# Fitting a minibinder to a Croceibacter response regulator

A leucine near the end of a helix offers a hydrophobic foothold on a surface rich in lysines and asparagines. It belongs to the target, a two-component system response regulator from Croceibacter atlanticus, and the design facing it is a helical minibinder of 75 residues.

Target sequence: MTCIIIDDDKTAIDVLTKHCSKIENLYVKRTFLNPKLALKFLNNNKVDFIFLDLHMPKINGYSFINLIATPQKVIITTIDRDSAYRAFEYNCIVDYIEKPYTLERVLQSLRKIEKSISLSKVGNTIHDTHKDLYVELNKKFVKIPVAGIQFIKRHLNGIEIYTTRRSYFIKSSLNKVMQKLSPSMFIRTHQSYIINLTKITNIKNGMVLINQNKIPVSRSYKNHLTSRINIFK

Starting binder: HSEEEEDALFRRLFELFRRIFFLHARQGGKPGDMINLLNDEQFQKLVKFVEMLRRRGFSYRDFLRFLEEEYEEEQ

The binder's third helix lies across the target's Leu39, Ile59 and that leucine, Leu67. Its second helix meets the target's Lys36 to Asn44, and its fourth reaches the target loop around Ala69. All structures here come from a model, and all effects on binding are computed from them, not measured. Every mutation is in the binder, and each mutant is compared with the running best, initially the starting design.

## Tyr60Asp, Arg61Val and Glu69Ile

What happens with aspartate in place of Tyr60, valine in place of Arg61 and isoleucine in place of Glu69?

Result: The mutant is far less likely to bind, by the model, and has no reliable placement. Tyr60 normally rests on the target's Leu67, while Arg61 hydrogen-bonds to the target's Ala69 backbone and touches Pro71. Glu69 has no steady partner. Losing the ring and the long hydrogen-bond donor is a plausible cause, but the three effects cannot be separated.

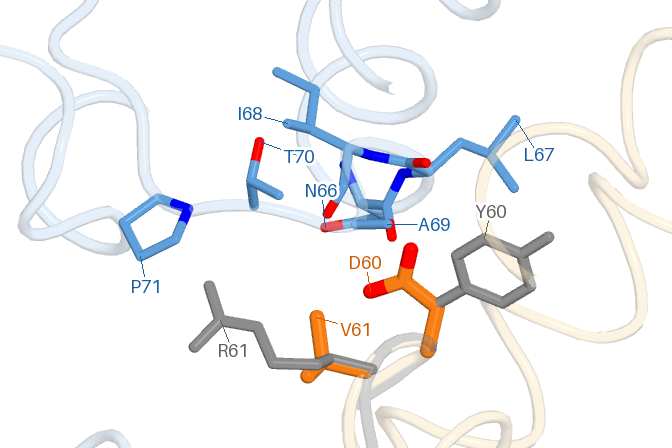
Tyr60Asp and Arg61Val beside target residues Asn66 to Pro71, with old side chains gray, new ones orange and the target's residues blue. In every panel, a dashed line is a polar contact in that particular model; a bond that most other predictions lack is treated as absent in the text.

## Asp33Phe

How does phenylalanine in place of Asp33 fare?

Result: Predicted binding is about the same, so the running best stands. The binder shifts, trading a hydrogen bond to the target's Asn44 for ring contact with the target's Asn43 and Asn44. One may offset the other, or neither may matter much.

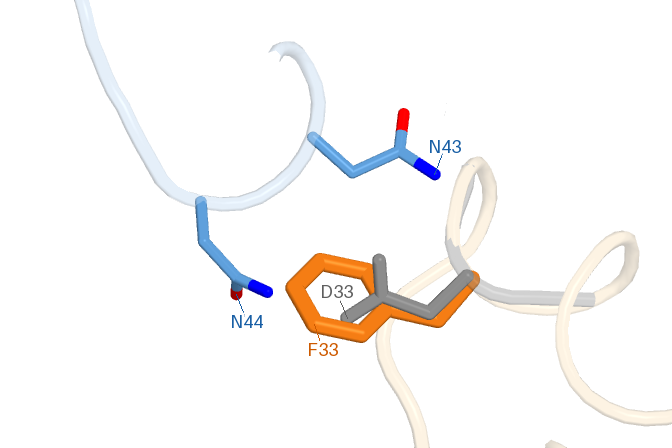
Asp33Phe near the target's Asn43 and Asn44.

## Asp33Ala and Asp62Glu

What about alanine in place of Asp33, with glutamate in place of Asp62?

Result: The model finds no real difference, and neither mutation is kept. In a shifted pose, Ala33 only grazes the target's Asn43, and position 62 still has no steady contact. Little replaces the hydrogen bond to the target's Asn44, which suggests it is dispensable.

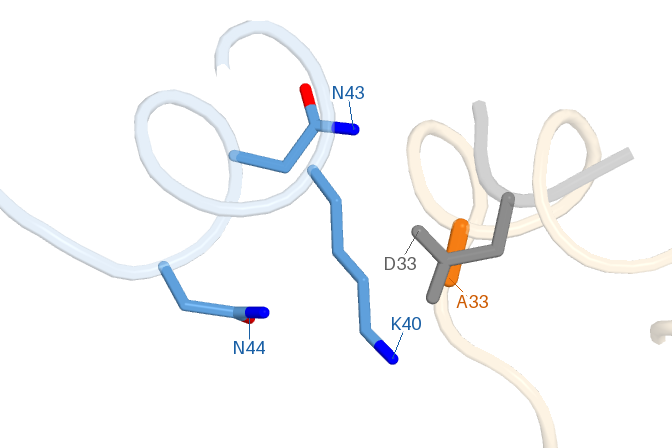
Asp33Ala with the target's Lys40, Asn43 and Asn44.

## Asp62Asn and Glu69Asp

Do asparagine in place of Asp62 and aspartate in place of Glu69 alter the picture?

Result: This mutant is about as likely to bind, by the model, and is set aside. The pose moves, but neither position holds a target contact before or after, consistent with tolerance for such mild changes.

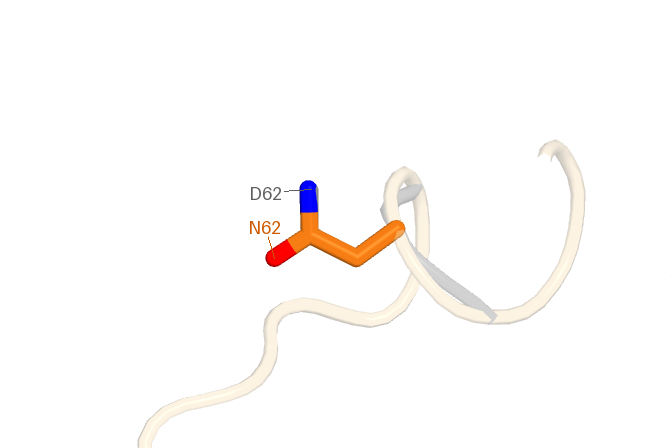
Asp62Asn, with no target residue close enough to draw.

## Asp40Tyr and Asp62Thr

What follows from tyrosine in place of Asp40 and threonine in place of Asp62?

Result: The pair is predicted to destabilize the complex and is dropped. No dependable pose emerges. Asp40 forms a salt bridge with the target's Lys58, which neutral tyrosine cannot reproduce. That loss is the likelier explanation, although threonine, a poor helix former, could contribute.

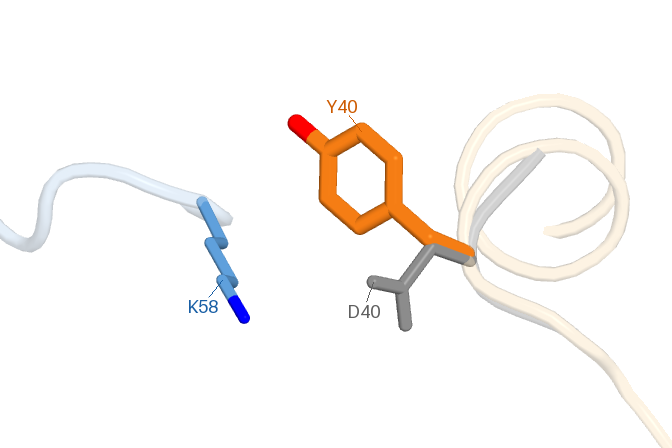
Asp40Tyr beside the target's Lys58.

## Asp33Gln

What does glutamine in place of Asp33 do?

Result: Predicted stability is essentially unchanged, and aspartate stays. Glutamine preserves the hydrogen bond to the target's Asn44, while a shift brings the binder's Arg54 near the target's similarly charged Arg86. With aromatic, small and polar replacements all tolerated, position 33 appears undemanding.

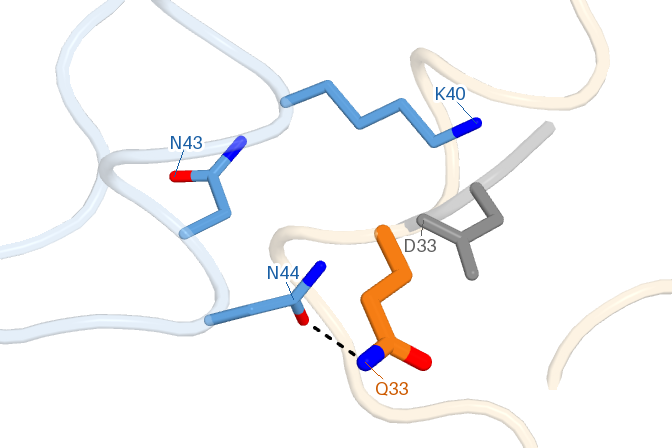
Asp33Gln among the target's Lys40, Asn43 and Asn44.

## Gly32Glu

How does the design respond to glutamate in place of Gly32?

Result: The mutation is predicted to stabilize the complex, giving a new running best. The backbone hydrogen bond to the target's Asn43 survives, and the new side chain also lies against that residue. Glutamate may additionally steady the second helix, since it favors helices more than glycine does.

The pose shifts at some apparent cost. The binder's Gln44 loses its hydrogen bond to the target's Lys58 backbone, Arg61 eases off the target's Pro71, and Arg54 approaches the target's Arg86.

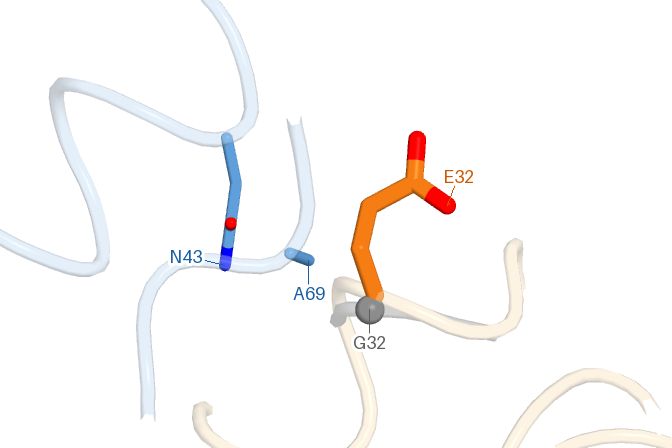
Gly32Glu with the target's Asn43 and Ala69.

## Asn36Trp and Arg61Val

What comes of tryptophan in place of Asn36 and valine in place of Arg61?

Result: By the model, this mutant is less likely to bind, so it is discarded. Asn36 touches the target's Lys40, and tryptophan extends that contact to the target's Lys36 and Leu39. Valine sits against the target's Ala69, on a loop that Arg61 only brushes in the running best.

As the binder shifts, Gln44 regains its hydrogen bond, but Ile35 leaves the target's Leu39. The bulky ring may displace a better-fitting neighbor, though valine could also be responsible.

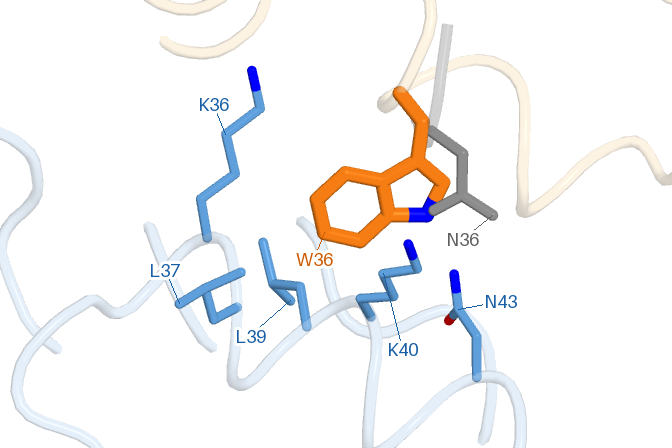
Asn36Trp with the target's Lys36, Leu37, Leu39, Lys40 and Asn43.

## Phe43His, Asp62His and Leu64Val

What is the effect of histidine in place of both Phe43 and Asp62, with valine in place of Leu64?

Result: A large destabilization is predicted, and the running best stands. The model cannot place this mutant with confidence. Phe43 nestles against the target's Leu39, Leu67 and Lys36, a largely hydrocarbon setting that probably suits polar histidine poorly. Leu64 only skims the target's Ala69 and Asp62 has no steady contact, making position 43 the leading suspect.

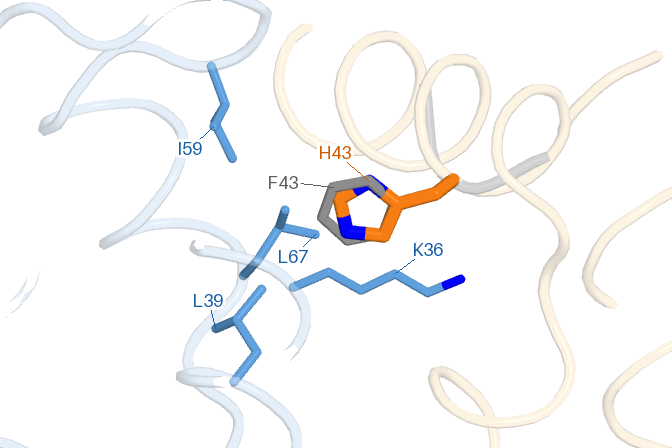
Phe43His facing the target's Lys36, Leu39, Ile59 and Leu67.

## Phe43Tyr and Arg65Gln

How do tyrosine in place of Phe43 and glutamine in place of Arg65 compare?

Result: The mutant is much less likely to bind, by the model, and is not kept. Again there is no trustworthy pose. Arg65 has no steady target contact, so suspicion falls on tyrosine's hydroxyl, which needs room and a hydrogen-bond partner. Both replacements of Phe43 add polarity to a greasy patch, although neither is tested alone.

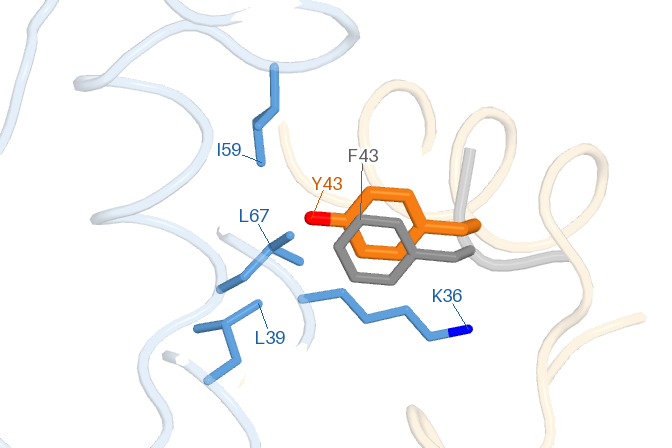
Phe43Tyr facing the target's Lys36, Leu39, Ile59 and Leu67.

## Gln44Met

What changes with methionine in place of Gln44?

Result: Methionine is predicted to stabilize the complex and joins Glu32 in the running best. Both side chains lie against the target's Lys58. Lysine has a hydrocarbon stem beneath its charged tip, and flexible, nonpolar methionine probably suits that stem better than a glutamine that has lost its hydrogen bond there.

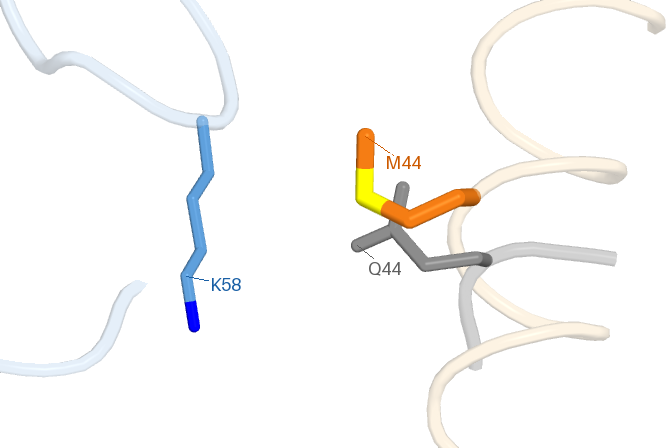
Gln44Met beside the target's Lys58.

## Phe21Ala, His24Ser and Glu41Asp

What happens with alanine in place of Phe21, serine in place of His24 and aspartate in place of Glu41?

Result: The model makes this mutant more likely to bind, and all three mutations carry forward. None of these positions steadily touches the target before or after, so the effect is presumably indirect.

In the shifted pose, the binder's Lys30 moves its hydrogen bond from the target's Asn44 to the Asn43 backbone, and Glu32 reaches the target's Ala69. The binder's Arg54 gives up a salt bridge with the target's Glu89 and settles against Asn66. No single mutation can be credited.

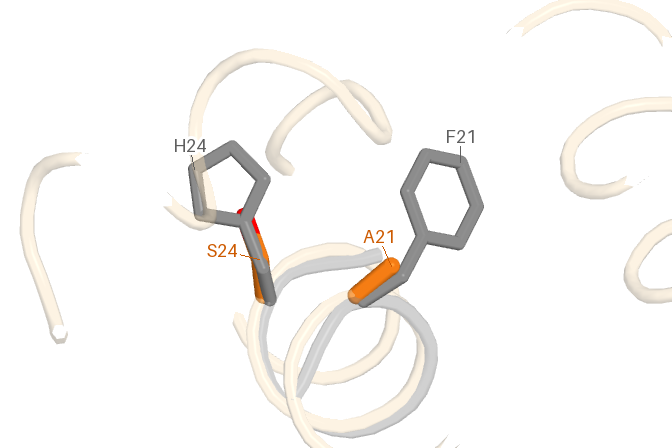
Phe21Ala and His24Ser, with no target residue near enough to show.

## Leu46Glu

How does glutamate in place of Leu46 perform?

Result: Binding becomes less likely, by the model, and leucine stays. The pose shifts, yet glutamate still touches the target's Leu67, as leucine does. A carboxylate pressed against hydrocarbon probably loses water without gaining a partner, so keeping a contact need not preserve its value.

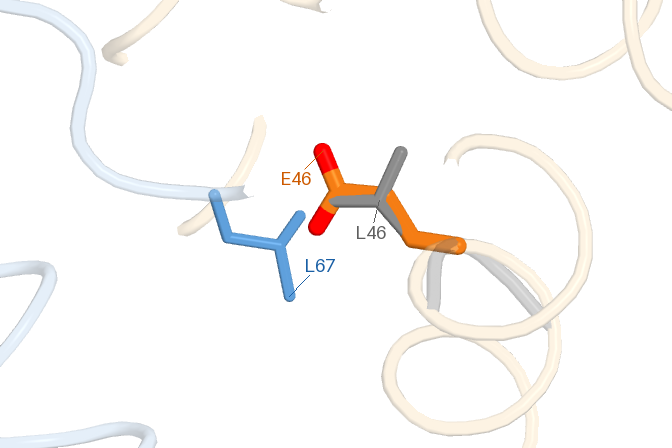
Leu46Glu next to the target's Leu67.

## Leu23Glu

And glutamate in place of Leu23?

Result: The predicted stability of the complex hardly changes, and the mutation is left behind. The pose shifts, but neither side chain has a steady target contact. The substitution that is costly at position 46 is tolerated here, probably because it is away from the interface.

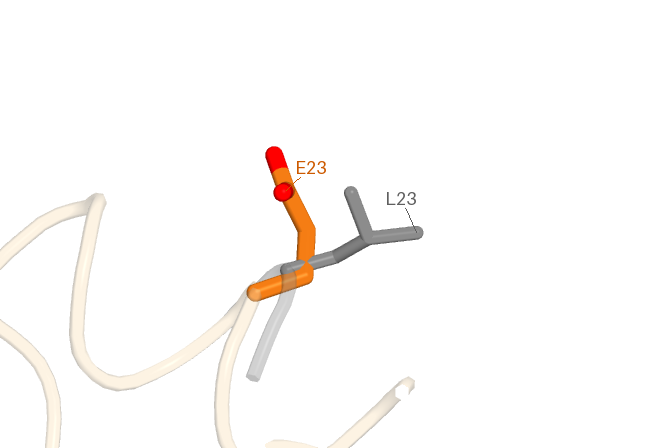
Leu23Glu, with no target residue within drawing distance.

## Leu13Tyr and Ala25Met

What do tyrosine in place of Leu13 and methionine in place of Ala25 do?

Result: Together they are predicted to stabilize the complex, and the mutant becomes the running best. Both sit in the first helix without steady target contacts, and the binder's Phe43 even loses touch with the target's Leu67. The contacts do not explain the gain.

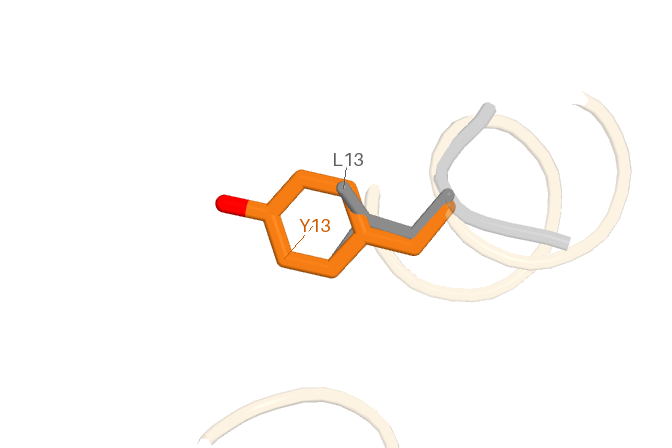
Leu13Tyr, with no target residue close enough to appear.

## Leu38Met, Val47Leu and Arg61His

What follows from methionine in place of Leu38, leucine in place of Val47 and histidine in place of Arg61?

Result: The combination is predicted to destabilize the complex greatly and is rejected. Position 38 keeps its backbone hydrogen bond to the target's Lys36. Leu47 adds the target's Leu67 to valine's contact with Ile59, and the binder's Phe43 regains Leu67 too.

The conspicuous loss is at position 61. In the running best, arginine now lies along the target's Ala69 to Pro71 and hydrogen-bonds to the backbones of Ile68, Ala69 and Thr70. Shorter histidine keeps only the bond to Ala69. This may explain the decline, though crowding by Leu47 is also possible.

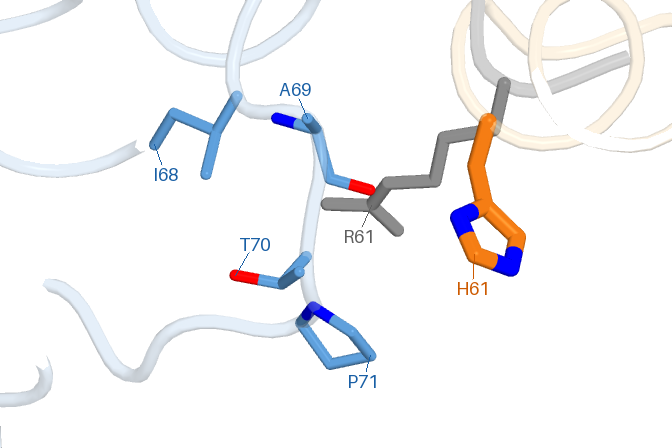
Arg61His beside the target's Ile68, Ala69, Thr70 and Pro71.

## The overall best design

The best design carries Leu13Tyr, Phe21Ala, His24Ser, Ala25Met, Gly32Glu, Glu41Asp and Gln44Met. By the model, it is far more likely to bind than the starting design, and its interface is confidently predicted.

Final binder: HSEEEEDALFRRYFELFRRIAFLSMRQGGKPEDMINLLNDDQFMKLVKFVEMLRRRGFSYRDFLRFLEEEYEEEQ

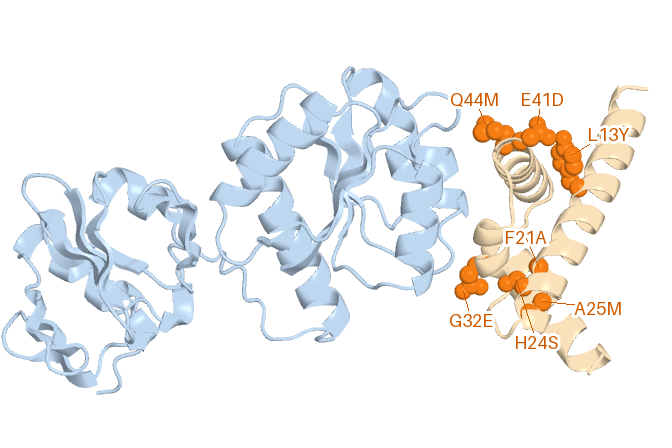
The whole final complex, with the target pale blue, the binder pale orange and side chains that differ from the start as orange spheres.

## What this target wants from a binder

The predictions favor a hydrophobic center. The binder's Ile35 and Phe43 cover the target's Lys36 and Leu39, Phe43 and Val47 meet its Ile59, and Leu46, Val50 and Tyr60 meet its Leu67. Nearby, nonpolar Met44 suits the target's Lys58.

Around that center, they favor glutamate at binder position 32 against the target's Asn43, and a long arginine at 61 to reach the backbone of the target's Ile68 to Thr70. An acid at binder position 40 also seems useful, pairing with the target's Lys58 at the start and Lys36 at the end. The binder's Glu51 hydrogen-bonds to the target's Ser63, but its importance is untested.

The clearest thing to avoid is a negative charge at binder position 46. Polar rings at 43, aspartate at 60, shorter residues at 61 and tryptophan at 36 are also disfavored, though only in combination with other mutations. Binder positions 23 and 33 appear forgiving, and mutations away from the interface can improve the prediction for reasons the contacts leave unclear.